# Reading a minibinder's interface with a bacterial DUF4440 protein

The target is a bacterial DUF4440 domain-containing protein.

Target sequence: MTPQNTMKKYERALASQDWGLVEPLLHKDICVTFSNGTYKGLHEVKSVFESNFASIKNEKYTISNLHWAHISNTSAVCLYEFNWKGMINGELCSGGGRGTSVLIFEDEQWQIMTEHLGLNAS

Starting binder: MRRISYRKLRREVRKILSPYLTEEQLEEVFREIRKHLRKILKNRSPEEAEKQIRKVMDFLKNLLGAGSSPALYVPVVAVLNAIRAYVRAVWSQ

A model of the two together, with the target as the first chain:
């Protein structure tokens, strides 16, 4: 089990729009910051991820330029770019930004503990 | 643009965006929409109209910070469609 493998699974889980695949990759105390606020705990995070999944059809989602700023036996930090594209109520939309994910090793698995999904510079 | 028709557009935009924005931000949105509508209504080009409408999209997505979250594009797209309906109504007169 590696933090790199968790991030690969995370990209695939997000691309599949399947919360059931996302949830096991997240720590129970997960916090995720989007541009509009910080969501704390699995209940709030599930709600925002499922809202995003429901809003976009034919989604293409990628993580790129992944850089591991820190890896130890118990914690890891990566920075990356993310991009999505798809149809929202009949409009072709695209978005993305720059992400930072903090992972911890706990209970024999690497899970995302905190994530910041920021906007690109204008 | 006709005053009555624009007031209908303004009410619809407020309905869509009020859950996300303060009144001050809504007034900024109305100023931005009016700016782009003036350019659309000077020219009966569907291509130019869509160009201006996408500039409103860019403004709104930045104001709502929607780039990181597809769900925040839902109200943005709704506003674009309200603008499209307004333009069609004006152009059909």
């Amino acid at each position: 089990m590696t933090p790199q493998n968790t991030m690969k699974k995370y990209e695939r889980a997000l691309a599949s729009q399947d919360w059931g695949l996302v949830e096991p990759l997240l720590h129970k105390d997960i916090c995720v910051t989007f541009s509009n606020g910080t969501y704390k705990g699995l209940h709030e995070v599930k709600s925002v991820f499922e809202s995003n999944f429901a809003s976009i059809k034919n989604e293409k989602y990628t993580i790129s330029n992944l850089h591991w700023a820190h890896i130890s036996n118990t914690s890891a930090v990566c920075l990356y770019e993310f991009n999505w594209k798809g149809m929202i109520n009949g409009e072709l939309c695209s978005g993305g930004g720059r992400g930072t994910s903090v992972l911890i090793f706990e209970d024999e698995q690497w899970q995302i503990m905190t994530e910041h999904l920021g906007l690109n510079a204008s | 643009m006709r005053r009555i028709s624009y007031r209908k557009l303004r009410r619809e935009v407020r309905k869509i965006l009020s859950p996300y924005l303060t009144e001050e931000q809504l007034e900024e949105v109305f100023r931005e929409i009016r700016k782009h509508l003036r350019k659309i209504l000077k020219n009966r080009s569907p291509e130019e109209a869509e160009k201006q409408i996408r500039k409103v999209m860019d403004f709104l997505k930045n104001l709502l910070g929607a780039g990181s979250s597809p769900a925040l594009y839902v109200p943005v797209v709704a506003v674009l469609n309200a603008i499209r309906a307004y333009v069609r109504a004006v152009w059909s007169q």

All structures and shifts in binding described here are computed predictions, none confirmed by measurement.

## The binder's helix 4 and the loop before it

Think of Tyr73→Pro as a large predicted downgrade from the starting design, our first incumbent. In the binder's helix 4, Tyr73 rests against the target's Trp84, Ile88 and Cys93 and hydrogen-bonds to the backbone of its Ser94. The mutant cannot be placed reliably on the target, so its contacts are unknown. Proline lacks both the aromatic ring and the hydroxyl, and it probably distorts the helix too.

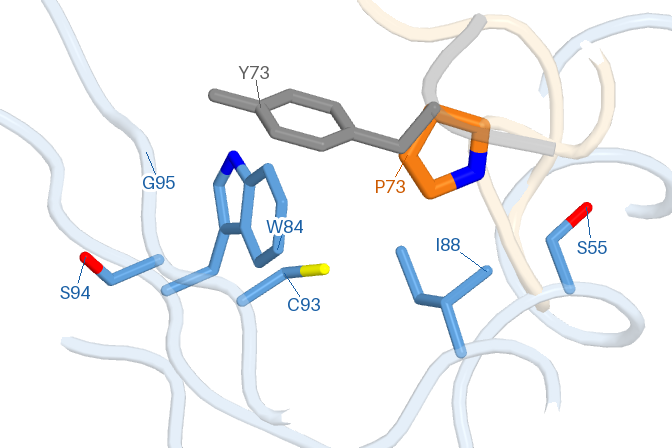
Tyr73→Pro overlaid on the earlier design's pose, with the old side chain gray, the new one orange, and target residues including Trp84, Ile88, Cys93 and Ser94 blue. Each close-up shows one of several predicted models, with close polar atoms joined by dashes; the text follows the consensus of the predictions, so the two can differ.

Introduced into the incumbent, Gly67→Val produces a predicted loss in binding. This loop glycine hydrogen-bonds through its backbone to the target's Trp84 and Gly96. Valine keeps the Trp84 bond and reaches target Leu119, but gives up the bond to Gly96. The loop may need a shape that glycine adopts more easily.

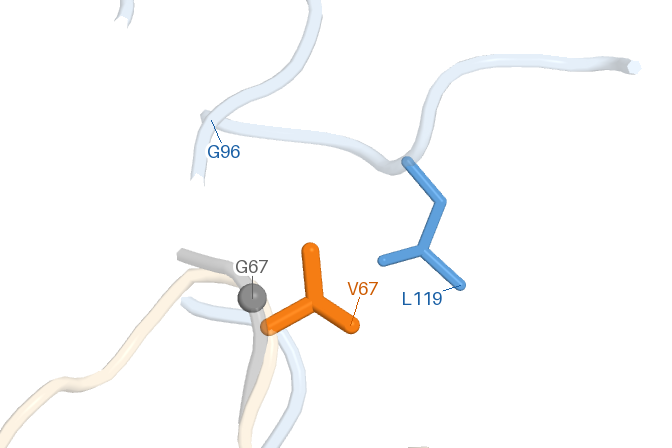
Gly67→Val beside target Gly96 and Leu119.

The Ser68→Asp mutant is predicted to bind more tightly than the incumbent, and takes its place. Like serine, aspartate at this loop position hydrogen-bonds to the side chain and backbone of target Ser35 and touches target Phe82. It trades packing against the target's Leu117 for Phe34, Ser35 and Leu119. Elsewhere, binder Gly65 and Ser69 lose their hydrogen bonds to target Ser35 and Asn52, respectively. A carboxylate is a strong hydrogen-bond acceptor, which together with the new packing may outweigh those losses.

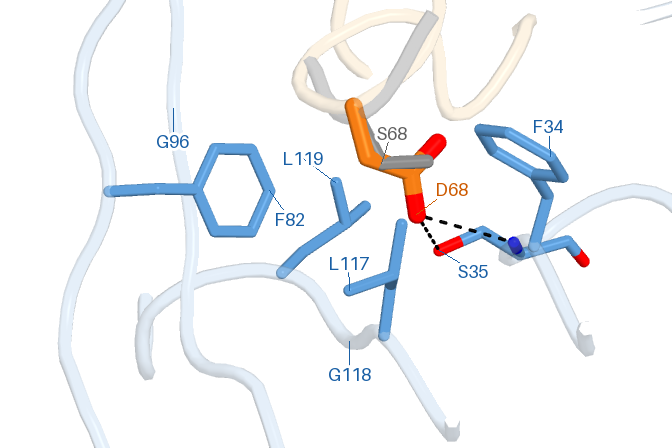
Ser68→Asp among target Phe34, Ser35, Phe82, Leu117 and Leu119.

## Around the target's Glu91

Relative to the incumbent, Arg84→Met greatly weakens the modelled association. From helix 4, the binder's Arg84 forms a salt bridge with target Glu91, whereas uncharged methionine finds no lasting partner. Binder Ser69 regains its hydrogen bond to target Asn52, but that seems poor compensation for the missing charge pair.

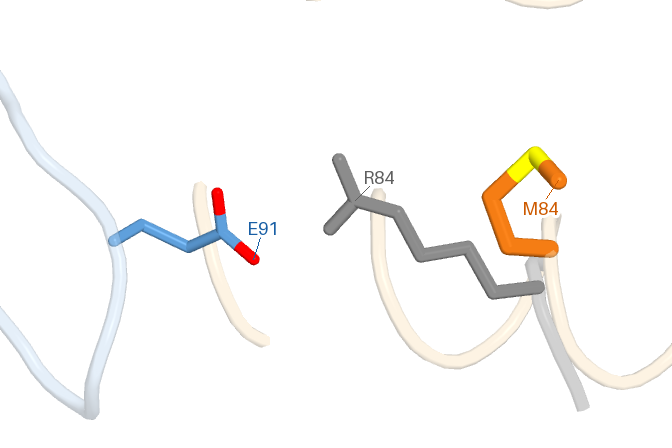
Arg84→Met with target Glu91.

Assuming the binder acquires Arg54→Lys, the complex is expected to be about as stable as before. Arg54, in helix 3, also forms a salt bridge with target Glu91, which the shorter lysine only grazes. Perhaps this bridge matters less than the one from Arg84, or a nearby positive charge is enough. The incumbent keeps arginine.

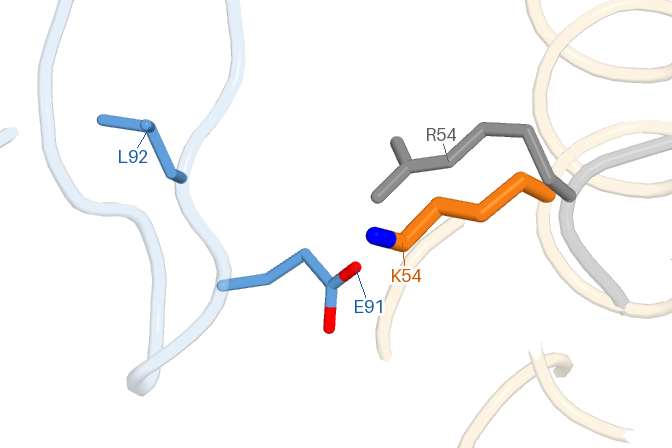
Arg54→Lys near target Glu91 and Leu92.

If Met57→Lys is made, binding is predicted to be better, and this mutant becomes the incumbent. Methionine, in helix 3, simply leans on target Cys93. Lysine preserves that contact while adding a salt bridge to target Glu91 and a hydrogen bond to the backbone of target Leu92. Its build seems to suit this strand, with a hydrocarbon stem for packing and a charged tip for polar partners.

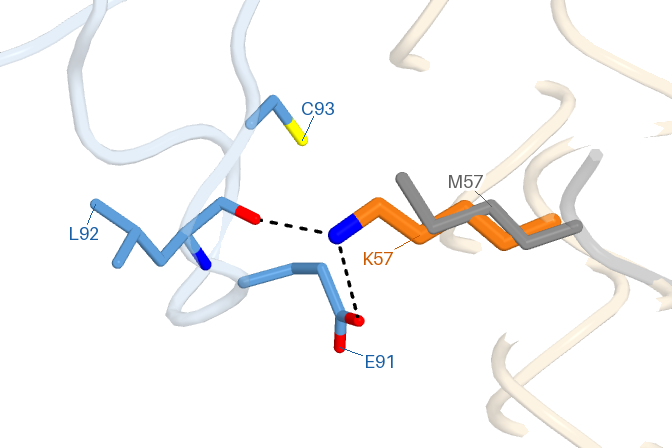
Met57→Lys alongside target Glu91, Leu92 and Cys93.

## The binder's loop and helix 2

Think of Ser69→Met as a predicted upgrade, one that joins Asp68 and Lys57 in the incumbent. The loop serine only brushes the target's Phe34, Asn36 and Asn52, while methionine settles against its Phe34, Tyr39 and Val48. Covering this largely nonpolar patch with a flexible, greasy side chain is the likely benefit. Other shifts may contribute to the balance: binder Lys61 gains a hydrogen bond to the backbone of target Ser94, and binder Leu72 leaves target Asn36.

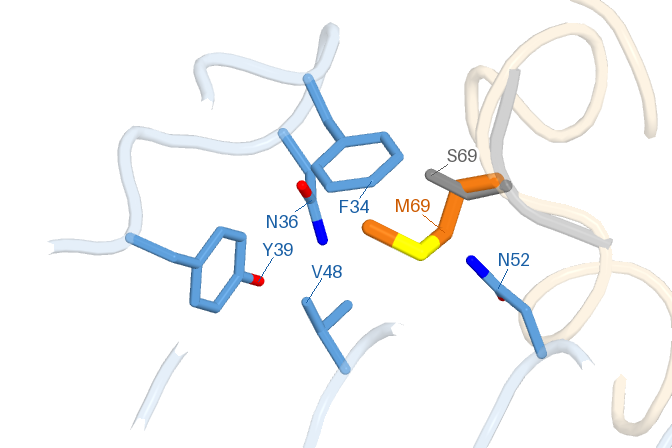
Ser69→Met with target Phe34, Asn36, Tyr39, Val48 and Asn52.

Introduced into the incumbent, His36→Arg makes essentially no difference to computed binding and is not kept. Neither side chain maintains contact with the target from this spot in helix 2. Extra positive charge apparently does little without a partner in reach.

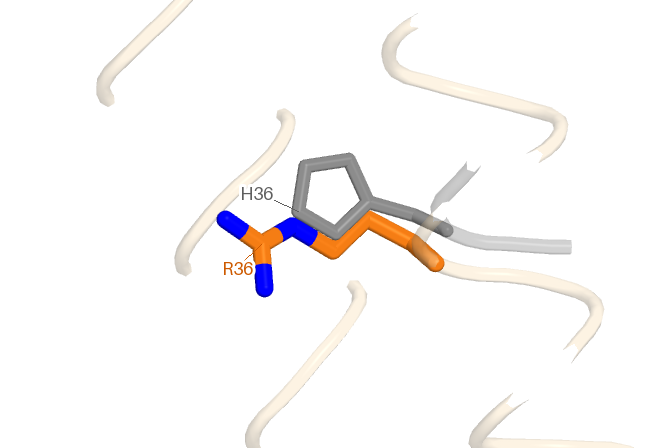
His36→Arg, with no target residue near enough to draw.

## Along the target's strand from Ile88 to Ser94

The Val77→Met mutant is predicted to bind far less tightly than the incumbent. Valine, in helix 4, sits against target Glu91, and methionine touches both that residue and target Ile88. But binder Arg84 loses its salt bridge to Glu91, and binder Lys57 loses its packing there along with its hydrogen bond to target Leu92. The longer side chain probably crowds these neighbours, so always look beyond the changed residue's own contacts.

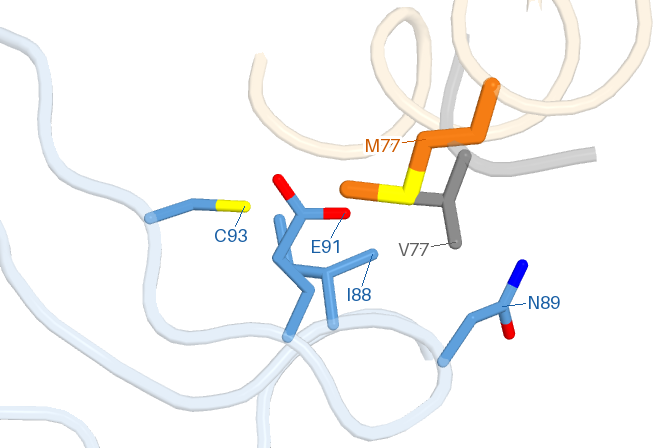
Val77→Met near target Ile88, Asn89, Glu91 and Cys93.

Relative to the incumbent, Val77→Glu sharply weakens the predicted association. Glutamate keeps valine's contact with target Glu91 and adds target Cys93, but sets one negative charge beside another. Binder Lys57 also loses its hold on the target's Glu91 and Leu92, salt bridge included. Repulsion is a plausible cause, though the uncharged methionine's result suggests that length matters here too.

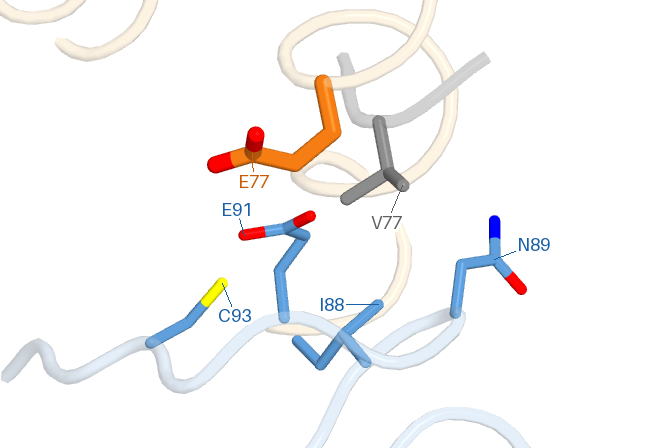
Val77→Glu near target Ile88, Asn89, Glu91 and Cys93.

Assuming the binder acquires Lys61→Glu, the modelled complex will be less stable. From helix 3, lysine donates a hydrogen bond to the backbone of target Ser94. A carboxylate cannot take over as donor, and glutamate hardly reaches that residue. Packing also lapses between binder Lys57 and target Glu91, and between binder Met69 and target Tyr39, so the cost may be spread across several sites.

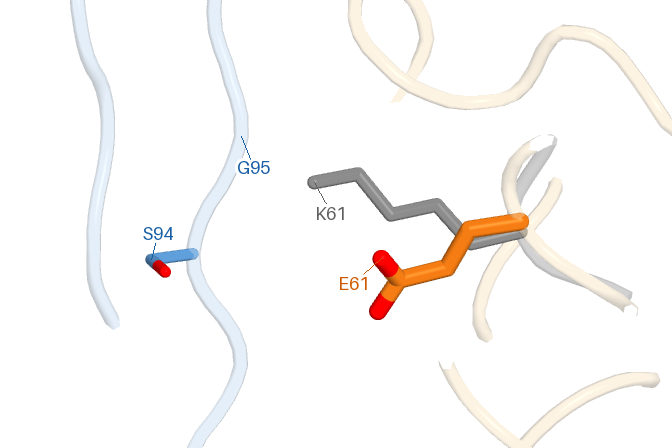
Lys61→Glu beside target Ser94 and Gly95.

## From the binder's loop into its flanking helices

If Gly67→Tyr is made, binding is expected to be poorer than the incumbent's. Tyrosine retains glycine's backbone hydrogen bonds to the target's Trp84 and Gly96 and lies against its Ser35, Gly118 and Leu119. The surroundings rearrange: binder Asp68 moves from target Leu119 to Leu117, binder Met69 swaps target Tyr39 for Asn36 and Asn52, and binder Lys61 lets go of target Ser94. The broken Gly96 bond seen with valine therefore cannot explain both mutants. More likely, a bulky side chain here is hard to house without disturbing the loop's fit.

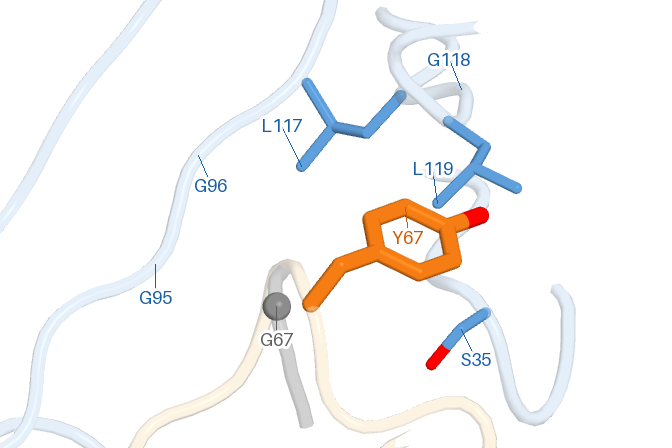
Gly67→Tyr among target Ser35, Gly96, Gly118 and Leu119.

Think of Val87→Ile as a neutral change for predicted binding. This position in helix 4 has no persistent contact with the target before or after, so the extra carbon presumably has nothing to engage. The incumbent stands.

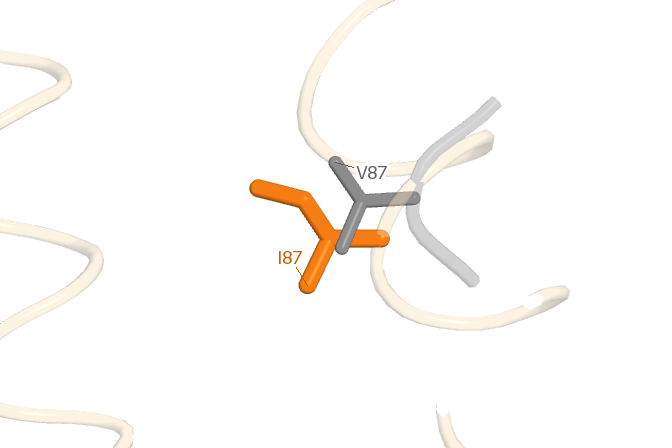
Val87→Ile, with no target residue within drawing distance.

Introduced into the incumbent, Val74→Leu leaves computed binding about where it was. Valine, in helix 4, skims the target's Ser55, Ile88 and Asn89, and leucine makes fuller contact with Ser55 and Ile88. The contacts do not explain why this closer fit brings no gain. Valine stays.

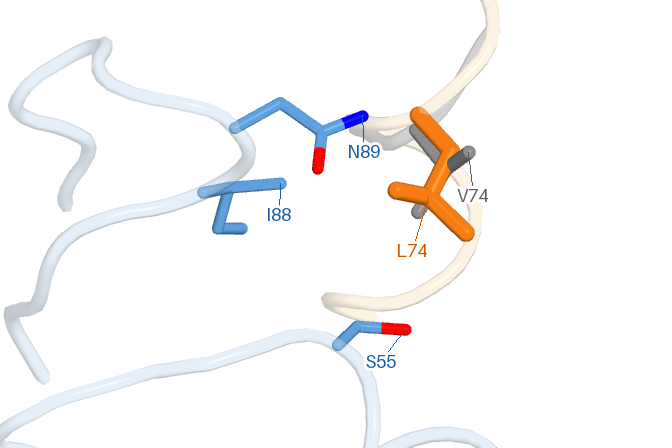
Val74→Leu with target Ser55, Ile88 and Asn89.

The Lys57→Met mutant, which restores the starting residue, is predicted to bind less tightly than the incumbent. Methionine lies against the target's Glu91 and Cys93 but cannot supply lysine's salt bridge to Glu91 or its hydrogen bond to target Leu92. Binder Arg54 picks up a bridge to Glu91, and binder Met69 and Val74 gain contact with target Asn36 and Ser55, respectively. Against that, the binder's Lys61, Asp68 and Met69 lose their respective contacts with target Ser94, Phe34 and Tyr39. The swap has now been tried in both directions, and both favor lysine.

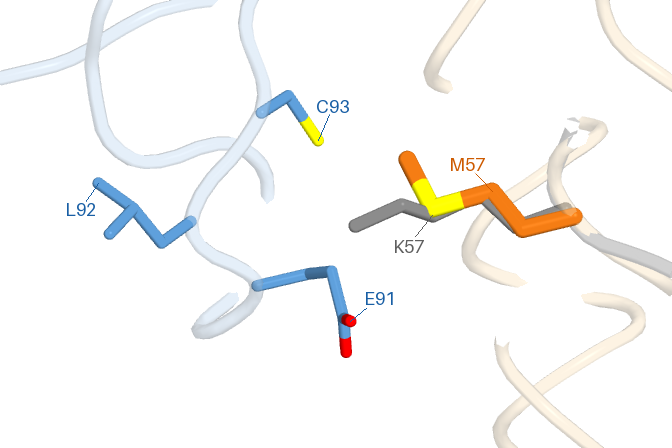
Lys57→Met alongside target Glu91, Leu92 and Cys93.

Relative to the incumbent, Tyr73→Trp weakens the modelled association. Tryptophan covers the same target residues, Trp84, Ile88 and Cys93, but the hydrogen bond to the backbone of target Ser94 disappears. Read beside the larger loss with proline, this suggests that an aromatic ring does part of the job and tyrosine's hydroxyl adds to it.

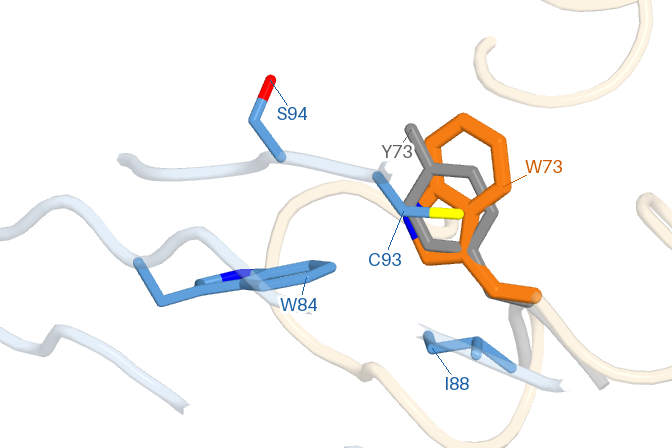
Tyr73→Trp with target Trp84, Ile88, Cys93 and Ser94.

## The interface as a whole

The best design overall carries Ser68→Asp, Met57→Lys and Ser69→Met. It is predicted to bind far better than the starting design, and its interface is modelled with confidence.

Final binder: MRRISYRKLRREVRKILSPYLTEEQLEEVFREIRKHLRKILKNRSPEEAEKQIRKVKDFLKNLLGAGDMPALYVPVVAVLNAIRAYVRAVWSQ

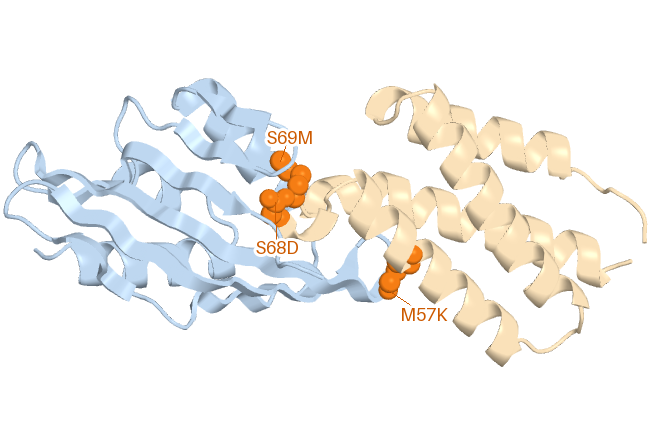
The whole final complex, with the target pale blue, the binder pale orange, and side chains that differ from the start as orange spheres.

Along the target's Glu91 to Ser94, the predictions favor positive side chains that can donate hydrogen bonds. The binder's Arg84 and Lys57 pair with Glu91, while its Lys57 and Lys61 reach the strand's backbone. Binder Val77 and Leu80 rest against that same glutamate, and position 77 does best with compact, uncharged valine. At binder position 73, tyrosine offers a ring for target Trp84, Ile88 and Cys93 and a hydroxyl for target Ser94.

In the binder's loop, the predictions favor glycine at 67 for a close backbone approach, aspartate at 68 to accept hydrogen bonds from target Ser35, and nonpolar methionine at 69 to cover target Phe34, Tyr39 and Val48. Binder Pro70 and Ala71 extend the interface around target Asn52, though no mutant tests them.

The predictions argue against bulk at binder position 67, proline or tryptophan at 73, a longer or acidic side chain at 77, and giving up the positive charge at 57, 61 or 84. They show little to gain from the conservative swaps at 54 and 74, or from the changes away from the interface at 36 and 87.